# Reading side-chain replacements in a minibinder for tRNA-specific adenosine deaminase

The surface this binder covers on tRNA-specific adenosine deaminase is mostly hydrophobic. It runs from an N-terminal loop, across a helix and a neighboring strand, to another helix, with charged residues along the rim. The binder is a 65-residue miniprotein that lays two helices over it.

Target sequence: MYPVDIEIIWMCYAVMLANIADLNGDVSVGAVLVYNERLIGCGYNASIKNNDPSAHAEIVALRIGAEVLGNYRLLNTTLYVTLEPCMMCIGAMIHARVYKLVYGAHNKKTEYFSIWNKYIRNDCNHRFVIKSGVLEKICSDQISSFFKIRRRFCRKKIL

Starting binder: MEYKEFSDEELIEQRKKLQIQLKKIADAGDNYRKMDKEEFLKIYDDFTEDLKVYIIAIALRLANQ

This is the structural model for those sequences.
Amino acid sequence: MYPVDIEIIWMCYAVMLANIADLNGDVSVGAVLVYNERLIGCGYNASIKNNDPSAHAEIVALRIGAEVLGNYRLLNTTLYVTLEPCMMCIGAMIHARVYKLVYGAHNKKTEYFSIWNKYIRNDCNHRFVIKSGVLEKICSDQISSFFKIRRRFCRKKIL
Amino acid sequence: MEYKEFSDEELIEQRKKLQIQLKKIADAGDNYRKMDKEEFLKIYDDFTEDLKVYIIAIALRLANQ
């Protein structure tokens, strides 16, 4: 038994991946895809790095996980991402049949999950379990730091 | 279970090691279609196991705030 929630541990990995996106000049988002307690995919936002508008952390992680499992259906997987997914990434998770989504920071400027939950979700042939707010402040600070000069984490250089 | 307490200096040093490992993960991800699946997964397993103690130490500090 871990001394902390396993979801915090996996989100820490995602937070560290988000640092790479920031160093490349991309929005600071990281993601890890987990199956049977093993990492099977990970990514960071690479839209600017790769000249690819769809290269969000979630999409990169899902693509790698699909190759690892040999199946585009990612049954019984959990996706951890530092920022609330956009509509594109929600759609990708639905197509991939991801079991659980865990995210950190809320996207306060959009209402993608509100729109999805209210108007779209009941017409979909797949639902996933959602947990939000894991390491929310750290994840939010990473996003703020990308757009403004801000300190990450209460002790610099620890995460 | 017992987990090692790290000083701030130890955590900073482990973060540097993590950055090196994260580059290996990113490079492997760019080439995953060209790699043997067992070799690819070993890179991921080594990454999570090598840094497990550090990540747990960080998570514990965050949980206590």

Every structure and binding outcome here comes from computation, not experiment. Each candidate is built on the baseline, meaning the best design so far, and its replacements carry forward only if it becomes the new baseline. Replaced residues always belong to the binder.

## R15Y

R15, in helix 1, rests against target L159. Scoring R15Y suggests essentially unchanged binding, so arginine stays. The pose shifts and tyrosine meets target M16 instead, perhaps an even trade.

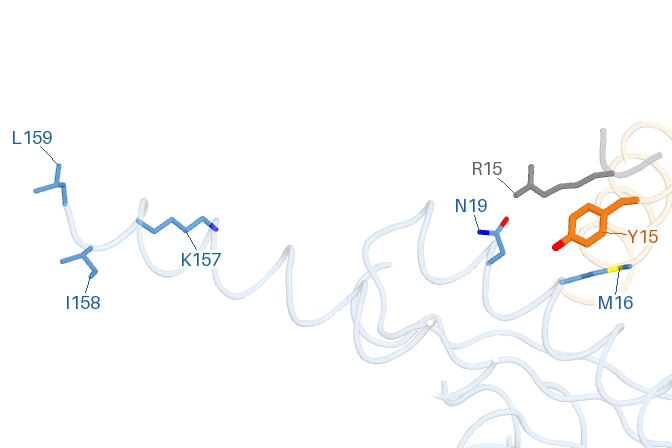
R15Y, with the old side chain gray, the new one orange, and target residues including M16 and L159 blue. Throughout, dashed lines are the polar contacts of just the one model drawn; some don't hold up in repeat predictions, and the text doesn't count them.

## D45E

D45, in helix 2, forms a salt bridge with target R38. The D45E candidate is predicted to be a better binder and becomes the baseline. Glutamate finds no lasting partner, but the pose shifts, bringing binder L18 and L22 onto target Y13. That repacking may explain the gain.

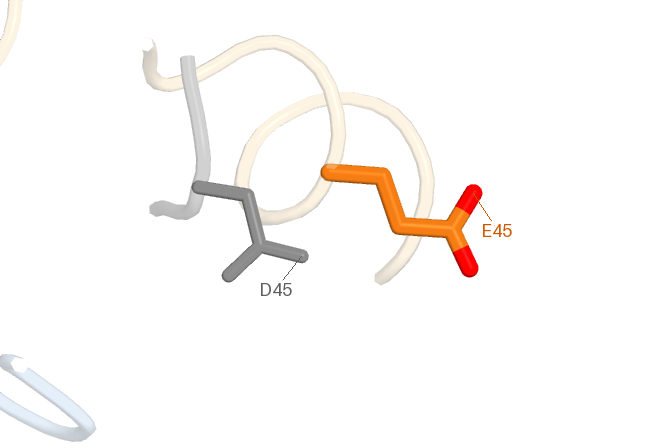
D45E, with the old binder overlaid on the new pose.

## I12L and R15F

In helix 1, I12 touches target I158, while R15 touches target M16 and L159. I12L with R15F versus the baseline: weaker in prediction. Both new side chains reach target I149 and F153, while binder K52 loses its hydrogen bond to target Y2. Neither replacement can be blamed separately.

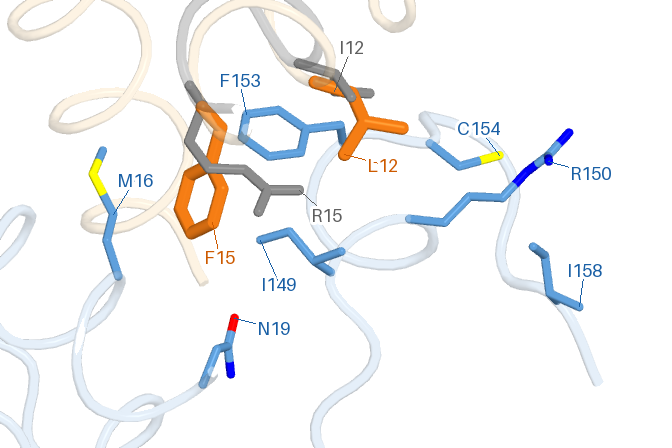
I12L and R15F near target M16, I149 and F153.

## L62M

L62, near the end of helix 2, sits against target I138. For L62M, predicted binding is much lower. Methionine adds target C12 and V15, but binder K52 leaves target Y2. The longer side chain may disturb how the helix sits.

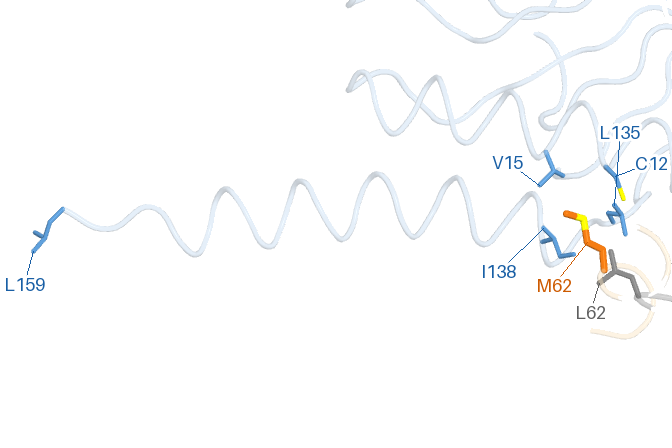
L62M near target C12, V15 and I138.

## G29V

G29V alters a helix 1 glycine that only grazes target I64. The modelled grip loosens. Valine contacts target C42, Y44 and I64 in a different pose, suggesting that the previous arrangement lacks room for it.

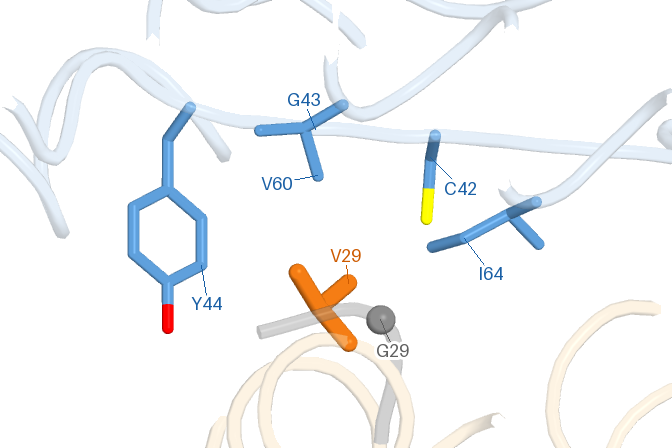
G29V near target C42, Y44 and I64, with the old binder overlaid on the new pose.

## Y44F

Binder Y44, in helix 2, hydrogen-bonds to the backbone of target L39 and touches target I40 and V68. Benchmarked against the baseline, Y44F ranks about equally for predicted binding and is not kept. Phenylalanine contacts target L39, I40, I64 and V68, so the ring probably matters more than the hydroxyl.

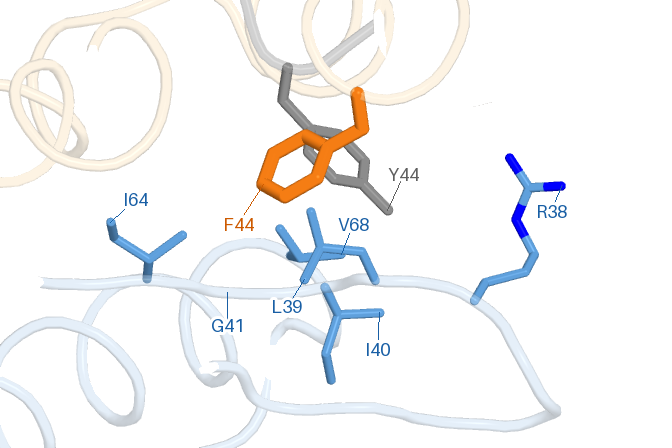
Y44F among target L39, I40, I64 and V68.

## Y32T and I58R

Y32 in helix 1 brushes target E67, and I58 in helix 2 lies against target I158 and L159. Scoring Y32T with I58R suggests far poorer binding. No reliable pose emerges. Placing a charge among hydrophobic residues is a plausible cause, though Y32T could contribute.

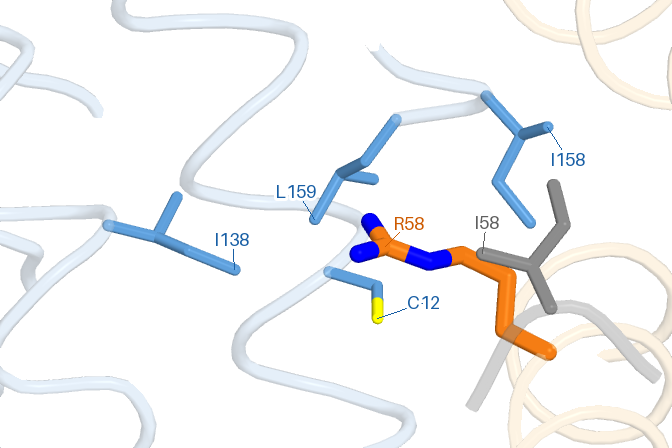
I58R overlaid on the earlier pose, near target C12, I158 and L159.

## L22R

L22, in helix 1, nestles among target Y13, M16 and L17. The L22R candidate is predicted to be a much worse binder than the baseline. Arginine ends up against target I20 in a different pose, probably because the nonpolar patch cannot accommodate its charge.

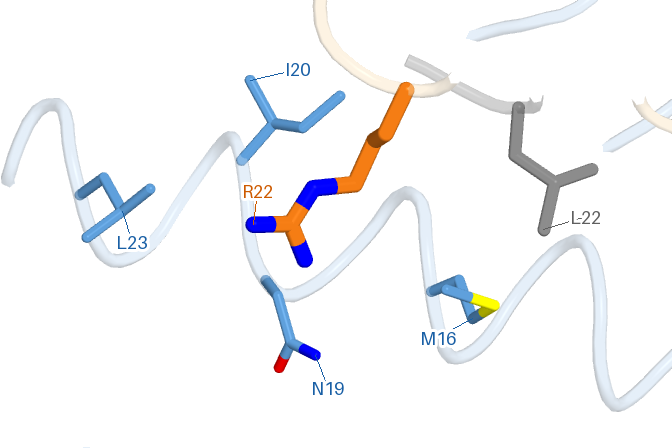
L22R near target M16 and I20, with the old binder overlaid on the new pose.

## I58F

I58 contacts target I158 and L159 at the end of that chain. I58F versus the baseline: much weaker by computation. The ring lands on target C12 and M16 instead, and binder Y44 loses its hydrogen bond. Phenylalanine may be too bulky for isoleucine's place.

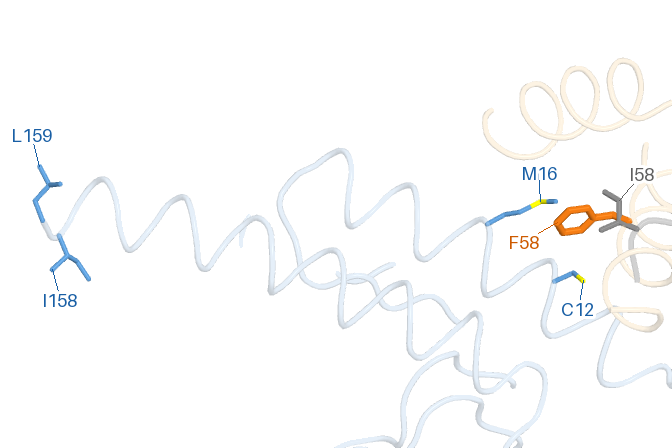
I58F among target C12, M16, I158 and L159.

## A26Q

A26, in helix 1, fits against target C42 and Y44. For A26Q, expected binding is far lower. The binder cannot be placed with confidence, which suggests that glutamine overfills a space suited to a methyl group.

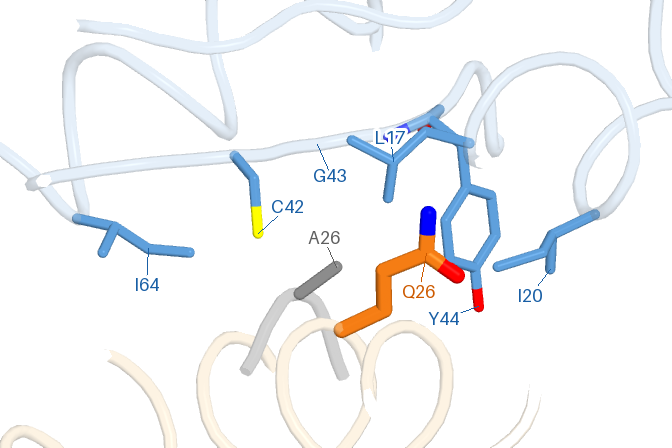
A26Q overlaid on the earlier pose, near target I20, C42 and Y44.

## L62V

L62V shortens the side chain touching target I138. The predicted grip stays about the same, and leucine remains. Valine finds target L135 and L159, so a compact hydrophobic residue seems to be tolerated where methionine is not.

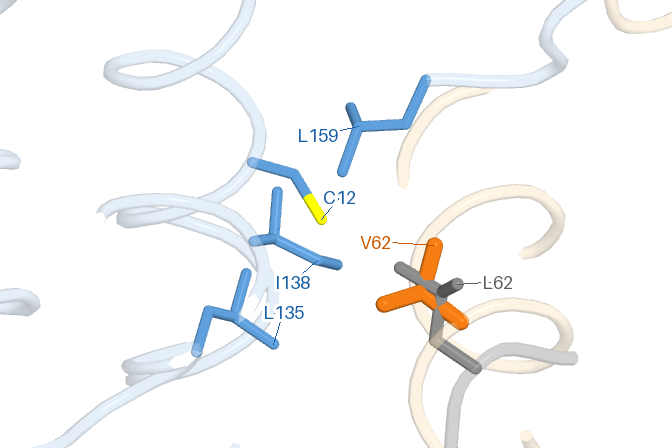
L62V near target L135, I138 and L159.

## Q19W and Y32R

In helix 1, Q19 touches target M16 and I20 and hydrogen-bonds to the former's backbone, while Y32 skims target E67. Against the baseline, Q19W with Y32R ranks far lower for computed binding. Tryptophan contacts target M16, N19 and L23, and arginine forms a salt bridge with target E67. The lost hydrogen bond or added bulk may outweigh these contacts, but the replacements' effects cannot be separated.

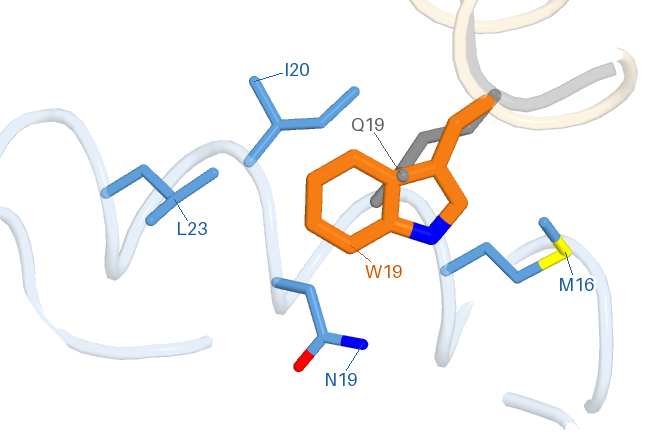
Q19W near target M16, N19, I20 and L23.

## I12K and Y44F

I12 touches target I158, and binder Y44 engages target L39, I40 and V68. Scoring I12K with Y44F suggests much poorer binding. There is no dependable pose. Since Y44F alone is neutral, lysine at a hydrophobic contact is the likelier cause, by itself or in combination.

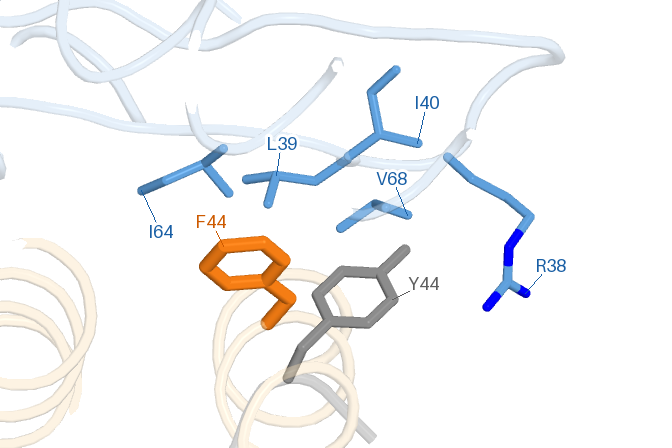
Y44F overlaid on the earlier pose, near target L39, I40 and V68.

## E49D

E49, in helix 2, makes only glancing contact with target R38 and L39. The E49D candidate is predicted to be a better binder and becomes the baseline, alongside D45E. Aspartate merely brushes target Y13, so local contacts do not explain the gain. Farther away, binder Y32 picks up target R63 and binder M35 picks up target E67.

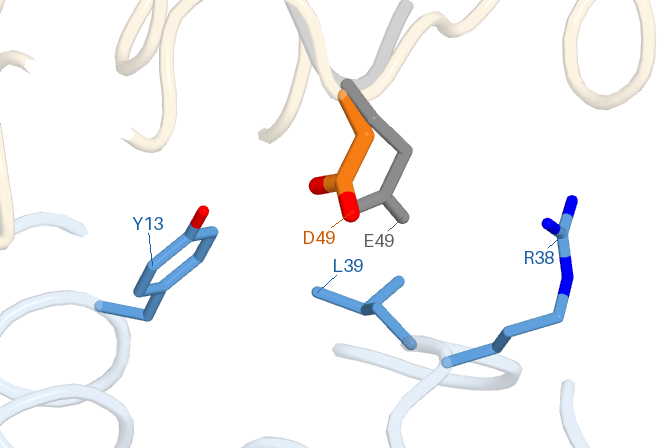
E49D near target Y13, R38 and L39.

## F40V

F40, in helix 2, covers target I64, E67 and V68. F40V versus the baseline: weaker in prediction. Valine hardly reaches target I64, so in this pose it probably leaves the ring's space underfilled.

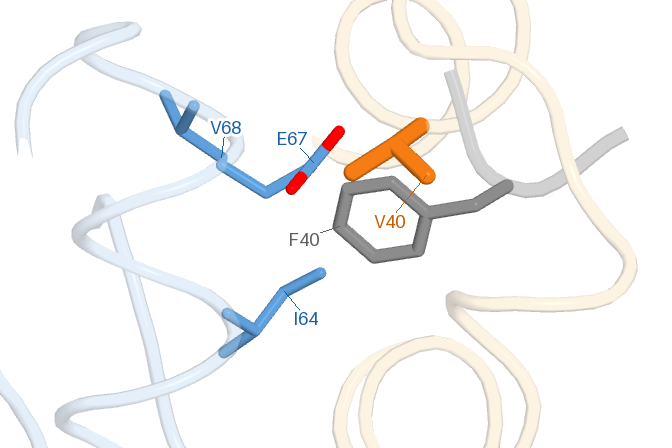
F40V near target I64, E67 and V68.

## R15V

R15 lies along target M16 and L159. For R15V, modelled binding is lower. Valine retains only target M16, but so does tyrosine in the earlier, neutral candidate. Valine's short reach or poor helix propensity may make the difference.

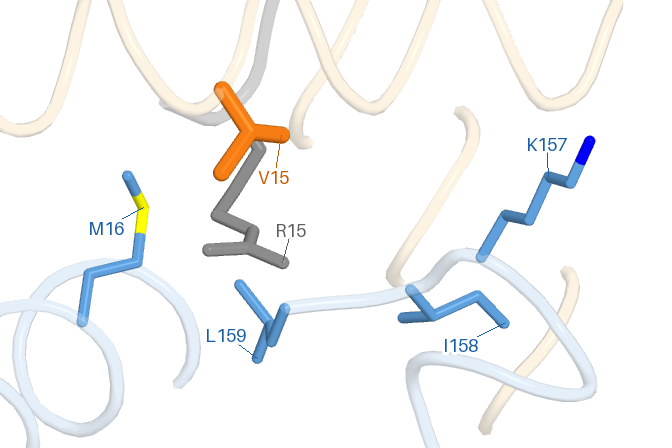
R15V near target M16 and L159.

## I56Y

I56Y enlarges a helix 2 residue tucked against target Y2, P3 and I9. The predicted grip loosens sharply. Tyrosine keeps target I9 and hydrogen-bonds to the backbone of target V4, but gives up target Y2 and P3. The new bond apparently cannot repay the lost fit against the loop.

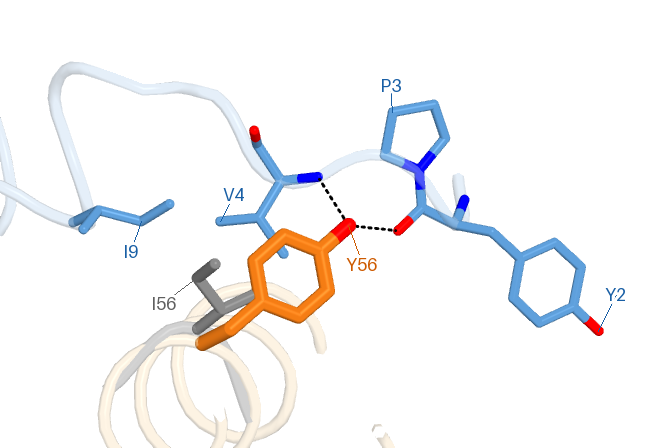
I56Y near target Y2, P3, V4 and I9.

## F40V and E45D

F40 spans target I64, E67 and V68, while E45 has no stable partner. Benchmarked against the baseline, F40V with E45D ranks higher for predicted binding, and both carry forward. In a shifted pose, valine meets target V68, aspartate restores the salt bridge to target R38, and binder Y32 settles onto target I64 and E67.

F40V alone is unfavorable, and D45E is favorable in the starting design. The best residue at each position therefore seems to depend on its neighbors and the resulting pose.

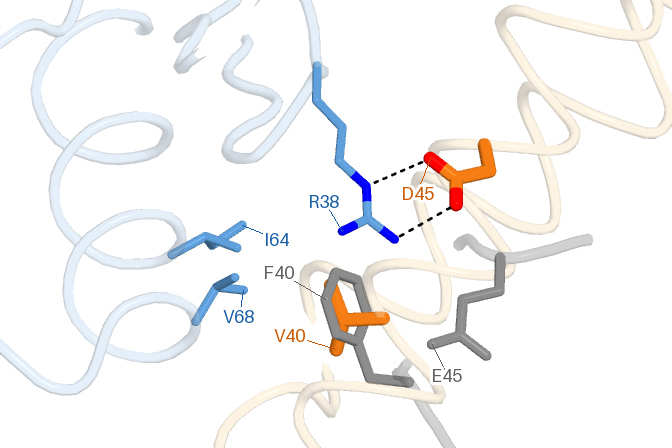
F40V and E45D near target R38, I64 and V68, with the old binder overlaid on the new pose.

## L22P and I58V

L22 now contacts target L17 and I20, while I58 grazes target C12 and M16. Scoring L22P with I58V suggests far poorer binding. The pose shifts, proline scarcely reaches target I20, and valine has no consistent contact. Proline probably distorts helix 1, although its effect is not isolated.

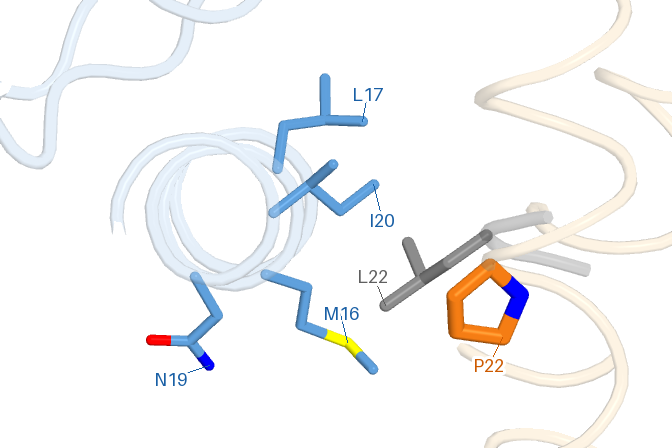
L22P near target M16, L17 and I20.

## The resulting design

The best design overall is the F40V and E45D candidate: MEYKEFSDEELIEQRKKLQIQLKKIADAGDNYRKMDKEEVLKIYDDFTDDLKVYIIAIALRLANQ

With position 45 back to aspartate, it differs from the start only by F40V and E49D. Its predicted binding is far better than the start's, and its interface is modelled with confidence.

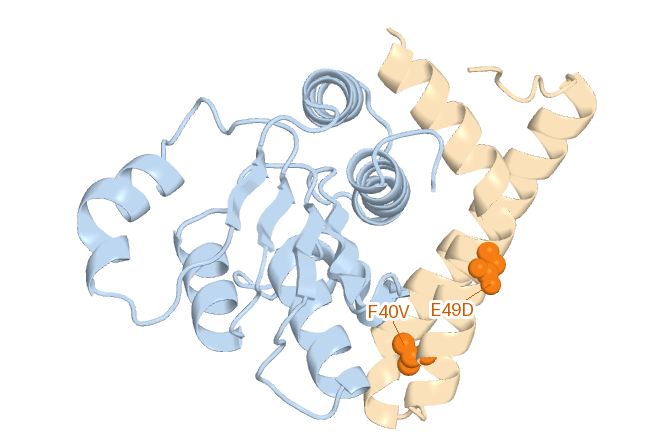
The final complex, with the target pale blue, the binder pale orange, and the F40V and E49D side chains as orange spheres.

## What this target wants from a binder

The predictions favor a closely fitted hydrophobic center. On helix 1, aliphatic L18, L22 and I25 cover target M16, L17 and I20, with small residues preferred at binder positions 26 and 29. On helix 2, an aromatic ring at position 44 lies along the target strand from L39 to C42, while binder F47, T48 and I55 surround target Y13. Binder K52, I56 and L60 cover the target's N-terminal loop, and leucine or valine suits binder position 62.

At the rim, binder D30, R33 and D45 form modelled salt bridges with target K49, E67 and R38, respectively. Aspartate is favored at binder position 49, and valine at 40 is favored only together with D45.

The predictions argue against extra bulk at binder positions 26, 29, 56 and 58, methionine at 62, valine at 15 and arginine at 22. Paired replacements also cast doubt on positive charge at 12 or 58 and proline at 22. An added hydrogen bond or salt bridge appears to be a poor bargain when it disturbs the hydrophobic fit.